Researcher: How does a small helical protein grip a surface made mostly of loops, where exposed backbone lies among aromatic and charged side chains? That is the problem at this site on a DUF1684 domain-containing protein from Cytophagales.

Target: MQDALFNDDNYIQPLLKEREEKDLSFRSRANSPFDDAGRRAFKNLVYYEPNLDYRVNASVEKLAQQDTLLMPLTNGSYEPYLRYGTASFELEGEQLKLMLYKKLTGEKDQLFVPFTDKTNGFETYGGGRFLDVPFEEGDKKVVLDFNRAYSPFCAYNPDYVCPVPPKNNRLSIAIPAGEKNYEGAH

Starting minibinder: QSPDERELERLFREARRLVEELKRRSGESGKEDVAFRFVEQAYKRKNLVLLKILVEIYREEVEQ

Computed backbone of the complex, before any changes:
């Protein structure tokens, strides 16, 4: 629909700039998820090459009655999230769905999408990846841009406590886009 | 050895066994070498939850 408007100047370069800014953040003492040794050894994150095939429009169906999911966390505890609705999309000839979540506190203009796919534990972090999806209340469509998929901080430092993607958000295909596994300092 | 240490050792052994089976089936792809490093790192950091997740991932691959 608007794929012809996305090119090197208005998409690729901003995406690469975001990736460079994240690398700078990870090098900084104030913002890095690494311990000190990992931070000093850190150079850059590793990504799949940008691929517009993995930036998809999804139809949003808001749940008639939104309820709270107790999202499992990596320390065995739980954190409440609001189940907002489902995003339905087609990718690689497959019809796919992802549950869209909201934090009970925090930014009102984003949906949180923890997910897993067939790359996890191979080319990407085994615990899954996240999308932060811009939206406005009432939107019937959102963009799922898997080129912006990112690893939880637990991938870099297991002292962090992170959501474990629910089974409903396990995609049956590989999503070779976004952040890859970082095999940095040990 | 505590129960958590026993479970960590059990999961580590199981995850390694599953990755060895995947490597045997695939004929020496680099993909399984990365999987070994995931298992080793999770074990070194005593990350019980991640080891459980990795076992689930690799078991599903073996059973396909």
């Amino acid at each position: 629909m608007q794929d012809a408007l996305f090119n090197d100047d208005n998409y690729i370069q901003p995406l690469l700039k975001e990736r460079e800014e994240k690398d700078l953040s990870f090098r900084s003492r104030a913002n890095s998820p690494f311990d000190d040794a990992g931070r000093r050894a850190f150079k850059n994150l590793v990504y799949y090459e940008p691929n517009l095939d993995y930036r998809v429009n999804a139809s949003v169906e808001k749940l008639a009655q939104q309820d709270t999911l107790l999202m499992p966390l990596t320390n065995g505890s739980y954190e409440p999230y609001l189940r907002y609705g489902t995003a339905s999309f087609e990718l690689e000839g497959e019809q796919l769905k992802l549950m869209l979540y909201k934090k009970l506190t925090g930014e009102k203009d984003q949906l949180f999408v923890p997910f897993t796919d067939k790359t996890n534990g191979f080319e990407t972090y085994g615990g899954g990846r996240f999308l932060d999806v811009p939206f406005e209340e009432g939107d019937k469509k959102v963009v799922l841009d898997f080129n912006r998929a990112y690893s939880p901080f637990c991938a870099y430092n297991p002292d962090y406590v992170c959501p474990v993607p629910p089974k409903n958000n396990r995609l049956s295909i590989a999503i070779p886009a976004g952040e890859k596994n970082y095999e940095g300092a040990h | 050895q505590s129960p958590d240490e026993r479970e960590l050792e059990r999961l580590f052994r199981e995850a390694r066994r599953l990755v060895e089976e995947l490597k045997r089936r695939s004929g020496e792809s680099g993909k399984e070498d990365v999987a070994f490093r995931f298992v080793e790192q999770a074990y070194k950091r005593k990350n019980l939850v991640l080891l459980k997740i990795l076992v689930e991932i690799y078991r599903e691959e073996v059973e396909q």

Modeller: The binder lays its second and third helices against the target's loop from K118 to G127. All structures and changes in binding here are computed, not measured.

Researcher: In the binder's third helix, I57 rests against the target's N120 and G126. What does I57Y do?

Modeller: Predicted affinity decreases sharply. The variant has no reliable modelled placement on the target, so its contacts cannot be read. A long, rigid ring may be hard to fit so close to the loop. The starting sequence remains the working design.

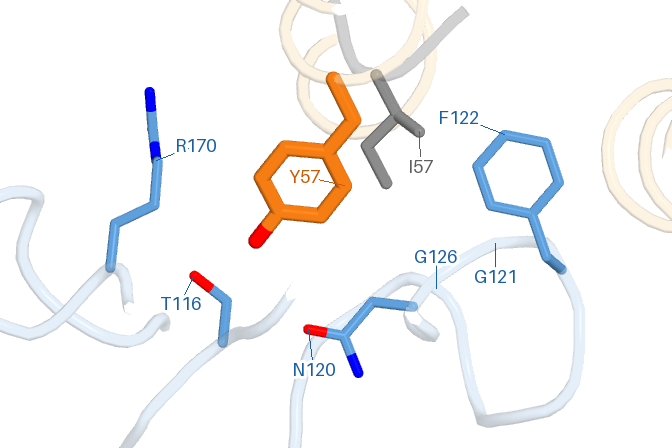
I57Y near target N120, G121 and G126, with the old side chain gray, the new one orange and target residues blue. In every panel, a dashed line is a polar contact in that particular model; the text counts only contacts that most of the models share.

Researcher: N47, in the binder loop between the second and third helices, only grazes the target's P158. How does N47R fare?

Modeller: It is a better predicted binder. Arginine lies against P158 and hydrogen bonds to the target's Y125. Its length probably lets it span a gap that asparagine cannot, offering a carbon chain to the proline and a polar tip to the tyrosine. R47 joins the working design.

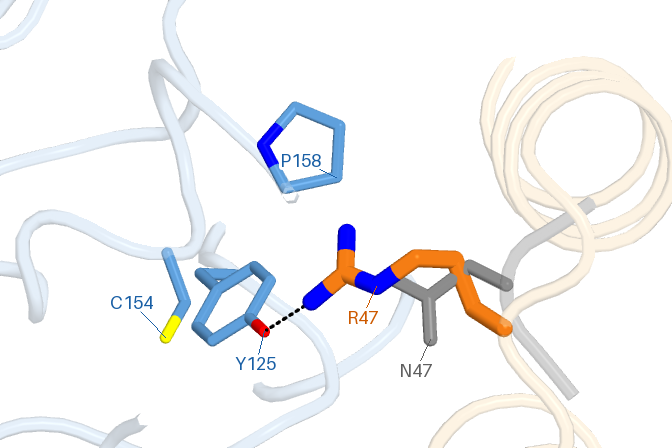
N47R with target Y125, C154 and P158.

Researcher: Binder L50, in the third helix, sits against the target's Y125 and G126. What about L50N?

Modeller: That design ranks far worse. Asparagine hydrogen bonds to Y125, but leucine's nonpolar contact is gone, as is the bond from binder R47 to the same tyrosine. Other contacts shift, with binder L22 and E61 leaving target F122. The new bond seems a poor exchange for a hydrophobic fit, and L50 stays.

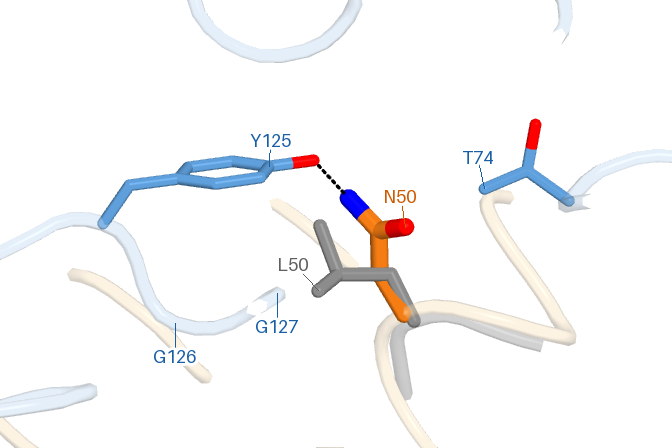
L50N with target Y125, G126 and G127.

Researcher: In the second helix, binder K31 touches the target's F122. Does K31R, which keeps the charge, change anything?

Modeller: Predicted affinity increases. Arginine retains the F122 contact, hydrogen bonds to the backbone of target K118 and forms a salt bridge with target E123. Its broad guanidinium group can donate hydrogen bonds in several directions, which likely suits this polar edge of the loop. R31 is carried forward.

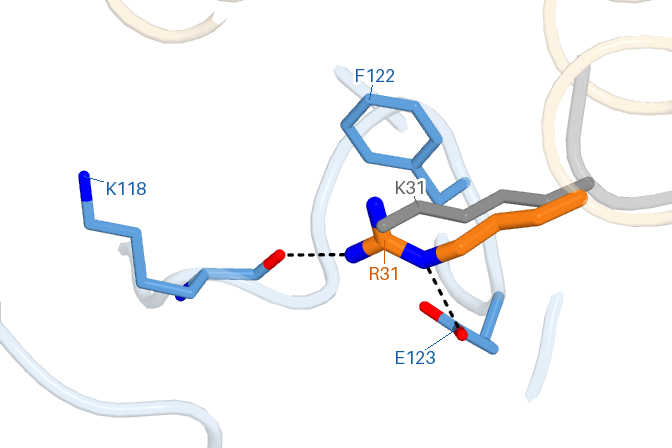
K31R with target K118, F122 and E123.

Researcher: Further along that helix, binder F38 contacts the target's G121, F122, Y125 and N181. What happens with F38D?

Modeller: It underperforms in silico by a wide margin. Aspartate makes a hydrogen bond to N181 but gives up the ring's contacts, and the salt bridge from binder R31 to target E123 disappears. A short, charged side chain probably leaves space unfilled and is costly to shield from water. The working design keeps F38.

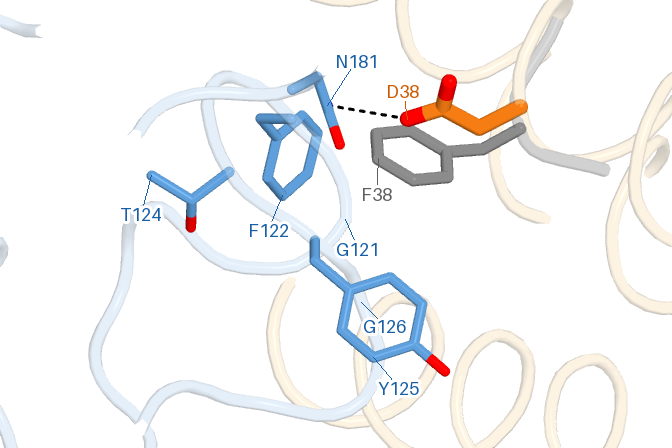
F38D with target G121, F122, Y125 and N181.

Researcher: And F38W, putting a larger ring against those same target residues?

Modeller: It ranks about the same. Tryptophan contacts G121, Y125 and N181 and adds a hydrogen bond to N181, but no longer meets F122. The gain and loss may cancel, so there appears to be room for the ring without any reward. It is not adopted.

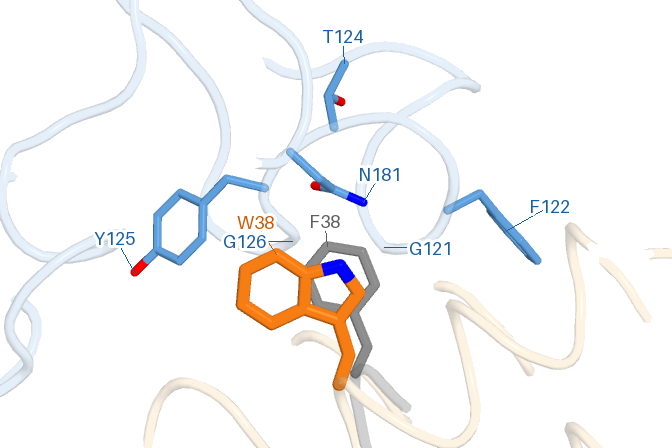
F38W with target G121, Y125 and N181.

Researcher: What does F38Q give in place of that phenylalanine's contacts with G121, F122, Y125 and N181?

Modeller: This design outperforms the working design in silico. Glutamine still touches G121 and N181, and hydrogen bonds to the target backbone at F122, T124 and G126. Binder R45 gains contact with target H186, though R31 loses its salt bridge. Glutamine is longer than aspartate, neutral, and both a donor and an acceptor, so it plausibly satisfies backbone groups that a phenyl ring only covers. Q38 is kept.

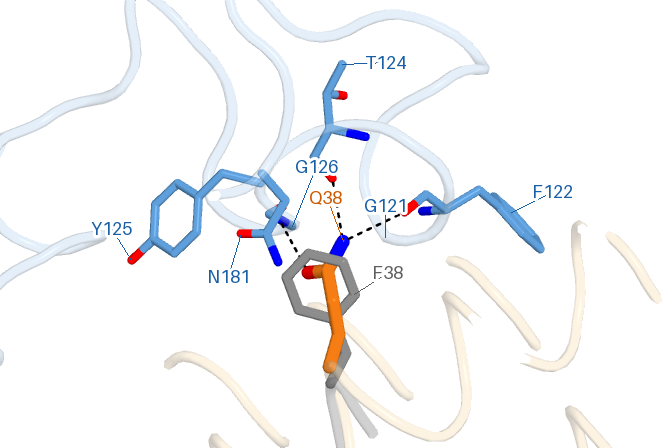
F38Q with target G121, F122, T124, G126 and N181.

Researcher: Binder R45, late in the second helix, lies against the target's P158 and H186 and hydrogen bonds to the H186 backbone. What follows from R45E?

Modeller: It is a much poorer predicted binder. No dependable bound arrangement emerges, so any explanation is tentative. Glutamate is shorter, reverses the charge and cannot donate a hydrogen bond, and any of these could matter. R45 remains.

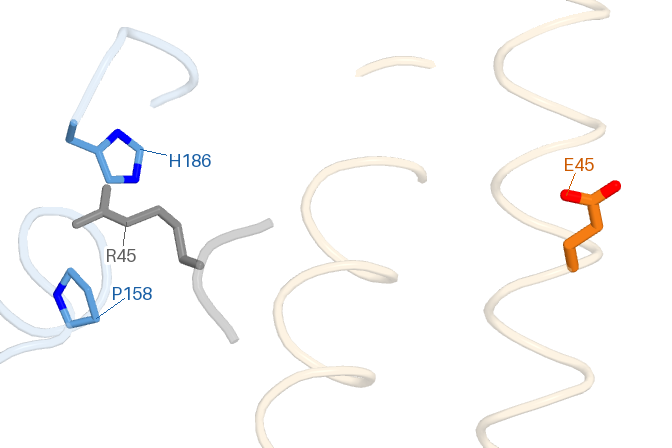
R45E laid onto the earlier design's pose, with target P158 and H186.

Researcher: Binder Y58, in the third helix, touches the target's G121 and F122 and hydrogen bonds to the G121 backbone. How does Y58W compare?

Modeller: Predicted affinity decreases greatly. Tryptophan touches both residues but lacks the hydrogen bond. Binder Q38 now bonds to that backbone and R31 regains its salt bridge, while binder R45, I57 and E61 lose contact with target P158, G126 and F122, respectively. Tyrosine's shape and hydroxyl seem well matched to this turn, and the wider ring may displace its neighbours. Y58 is retained.

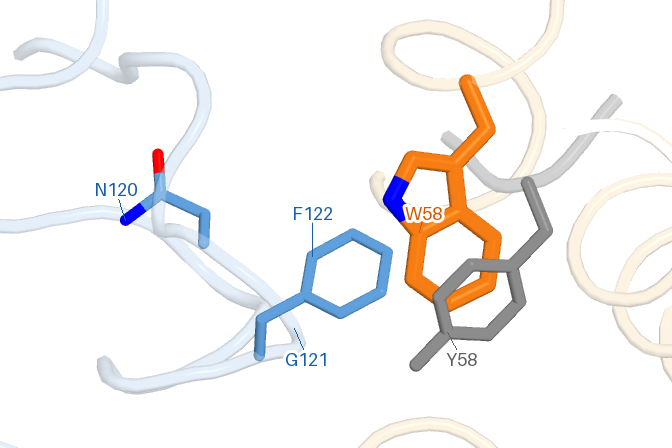
Y58W with target N120, G121 and F122.

Researcher: Binder Q38 bonds to the target loop's backbone and touches G121 and N181. What is the result of Q38A?

Modeller: It ranks worse. Alanine scarcely reaches G121 and has no side-chain group for hydrogen bonding. Binder Q41 picks up a bond to the backbone of target E183, apparently too little to compensate, and R45 leaves P158. This suggests that glutamine contributes something of its own, beyond removing a bulky ring. Q38 stays.

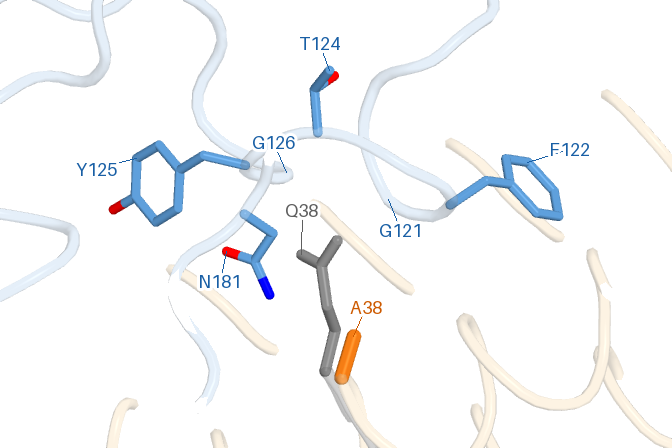
Q38A with target G121, F122, T124 and G126.

Researcher: Near the end of the third helix, binder E61 forms a salt bridge with target K118 and touches F122. What about E61F?

Modeller: Predicted affinity is essentially unchanged. Phenylalanine lies against both K118 and F122, and the R31 salt bridge to E123 reappears. Nonpolar contact with the lysine's chain and the neighbouring ring may offset the lost charge pair. The working design keeps E61.

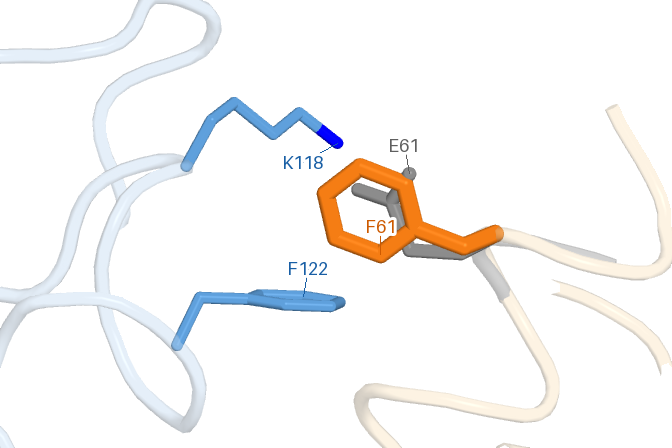
E61F with target K118 and F122.

Researcher: Binder I57 still rests on the target's N120 and G126. How does the substitution I57Q do?

Modeller: It performs comparably in silico. Glutamine trades those contacts for a hydrogen bond to the backbone of target D117, and R31 again pairs with E123. Considered alongside tyrosine, this suggests that the position accepts a flexible polar chain more readily than a bulky ring. I57 is left in place.

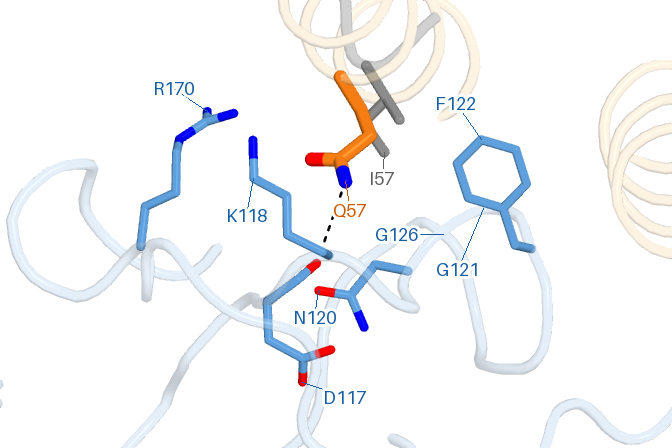
I57Q with target D117, N120 and G126.

Researcher: Binder V34, in the second helix, touches the target's F122. What does V34L do?

Modeller: The design is a better predicted binder. Leucine reaches E123 as well as F122, and the R31 salt bridge returns. That bridge also returns in designs that show no gain, so it is unlikely to be the whole explanation. Leucine's extra reach probably improves the fit, and it generally suits a helix better than valine. L34 enters the working design.

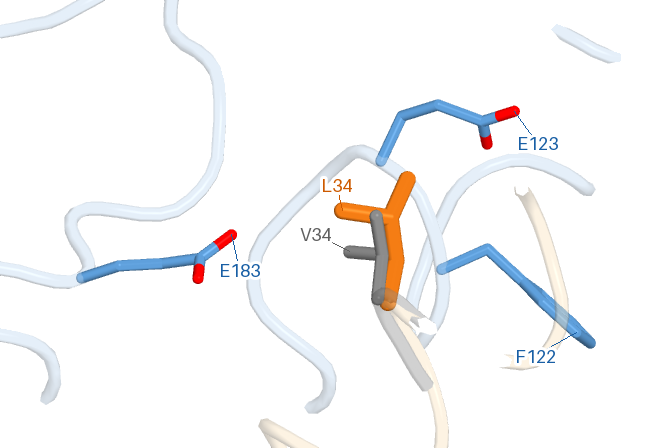
V34L with target F122, E123 and E183.

Researcher: Binder L50 lies against the target's Y125 and G126. What happens with L50F?

Modeller: It ranks much worse. The ring touches both and extends to G127, but elsewhere the binder loses R31's salt bridge, Q38's contact with N181 and R45's bond to the H186 backbone. The larger side chain may wedge the surfaces out of alignment. Since asparagine also fares poorly, both size and nonpolar character appear to matter, and L50 is kept.

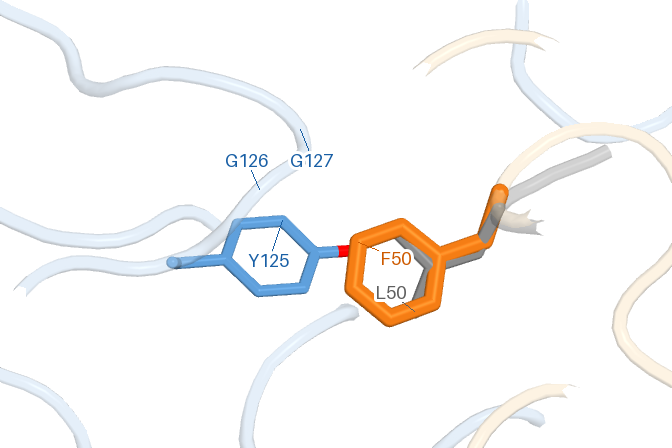
L50F with target Y125, G126 and G127.

Researcher: And L34F, where the binder's leucine meets target F122 and E123?

Modeller: Predicted affinity stays about level. Phenylalanine touches the same residues, and binder L54 gains contact with target G121. However, R31 loses its bonds to K118 and E123, and binder V49 leaves target T74. The added bulk seems to rearrange contacts without a net benefit, so L34 stays.

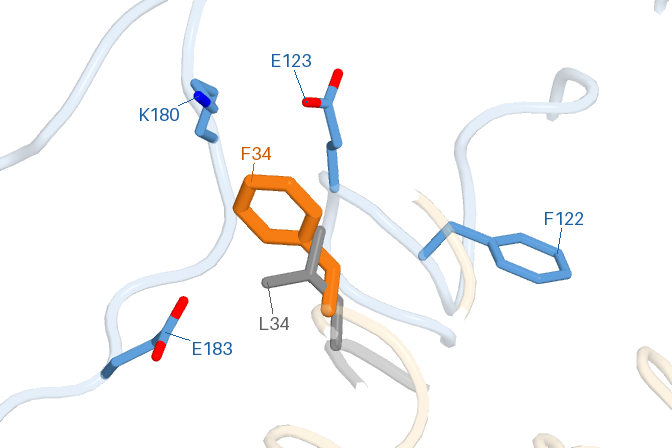
L34F with target F122, E123 and E183.

Researcher: Which design comes out best overall?

Modeller: The one carrying K31R, V34L, F38Q and N47R. It is a far better predicted binder than the start, and its interface is modelled with confidence.

Final minibinder: QSPDERELERLFREARRLVEELKRRSGESGREDLAFRQVEQAYKRKRLVLLKILVEIYREEVEQ

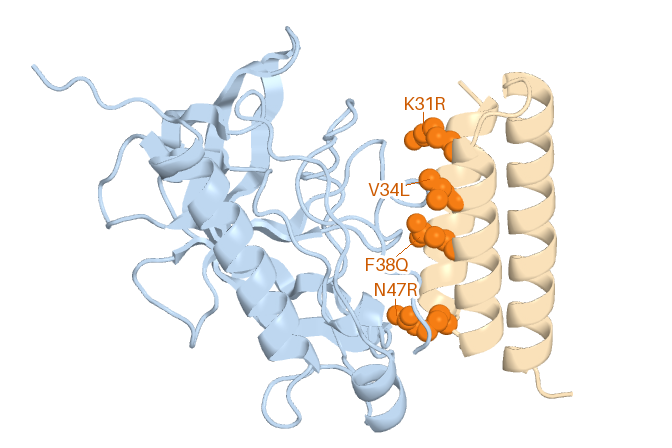
The final complex, with the target pale blue, the binder pale orange and side chains that differ from the start as orange spheres.

Researcher: What does this target want from a binder?

Modeller: The predictions favor a close fit around the target's G121 to G126 stretch, with hydrogen bonds to its backbone. On the binder, that means a neutral amide with glutamine's reach at 38, tyrosine at 58 and leucine at 50. Target F122 is surrounded by binder side chains, among which leucine or phenylalanine serves at 34. Arginine is favored at 31, beside target K118 and E123, and at 45 and 47, around target P158.

Binder positions 57 and 61 are more flexible, accepting glutamine and phenylalanine respectively without predicted gain. The predictions argue against acidic residues at 38 and 45, alanine at 38, asparagine at 50, and the bulkier rings tried at 50, 57 and 58. They favor a new contact most when it preserves the fit around it.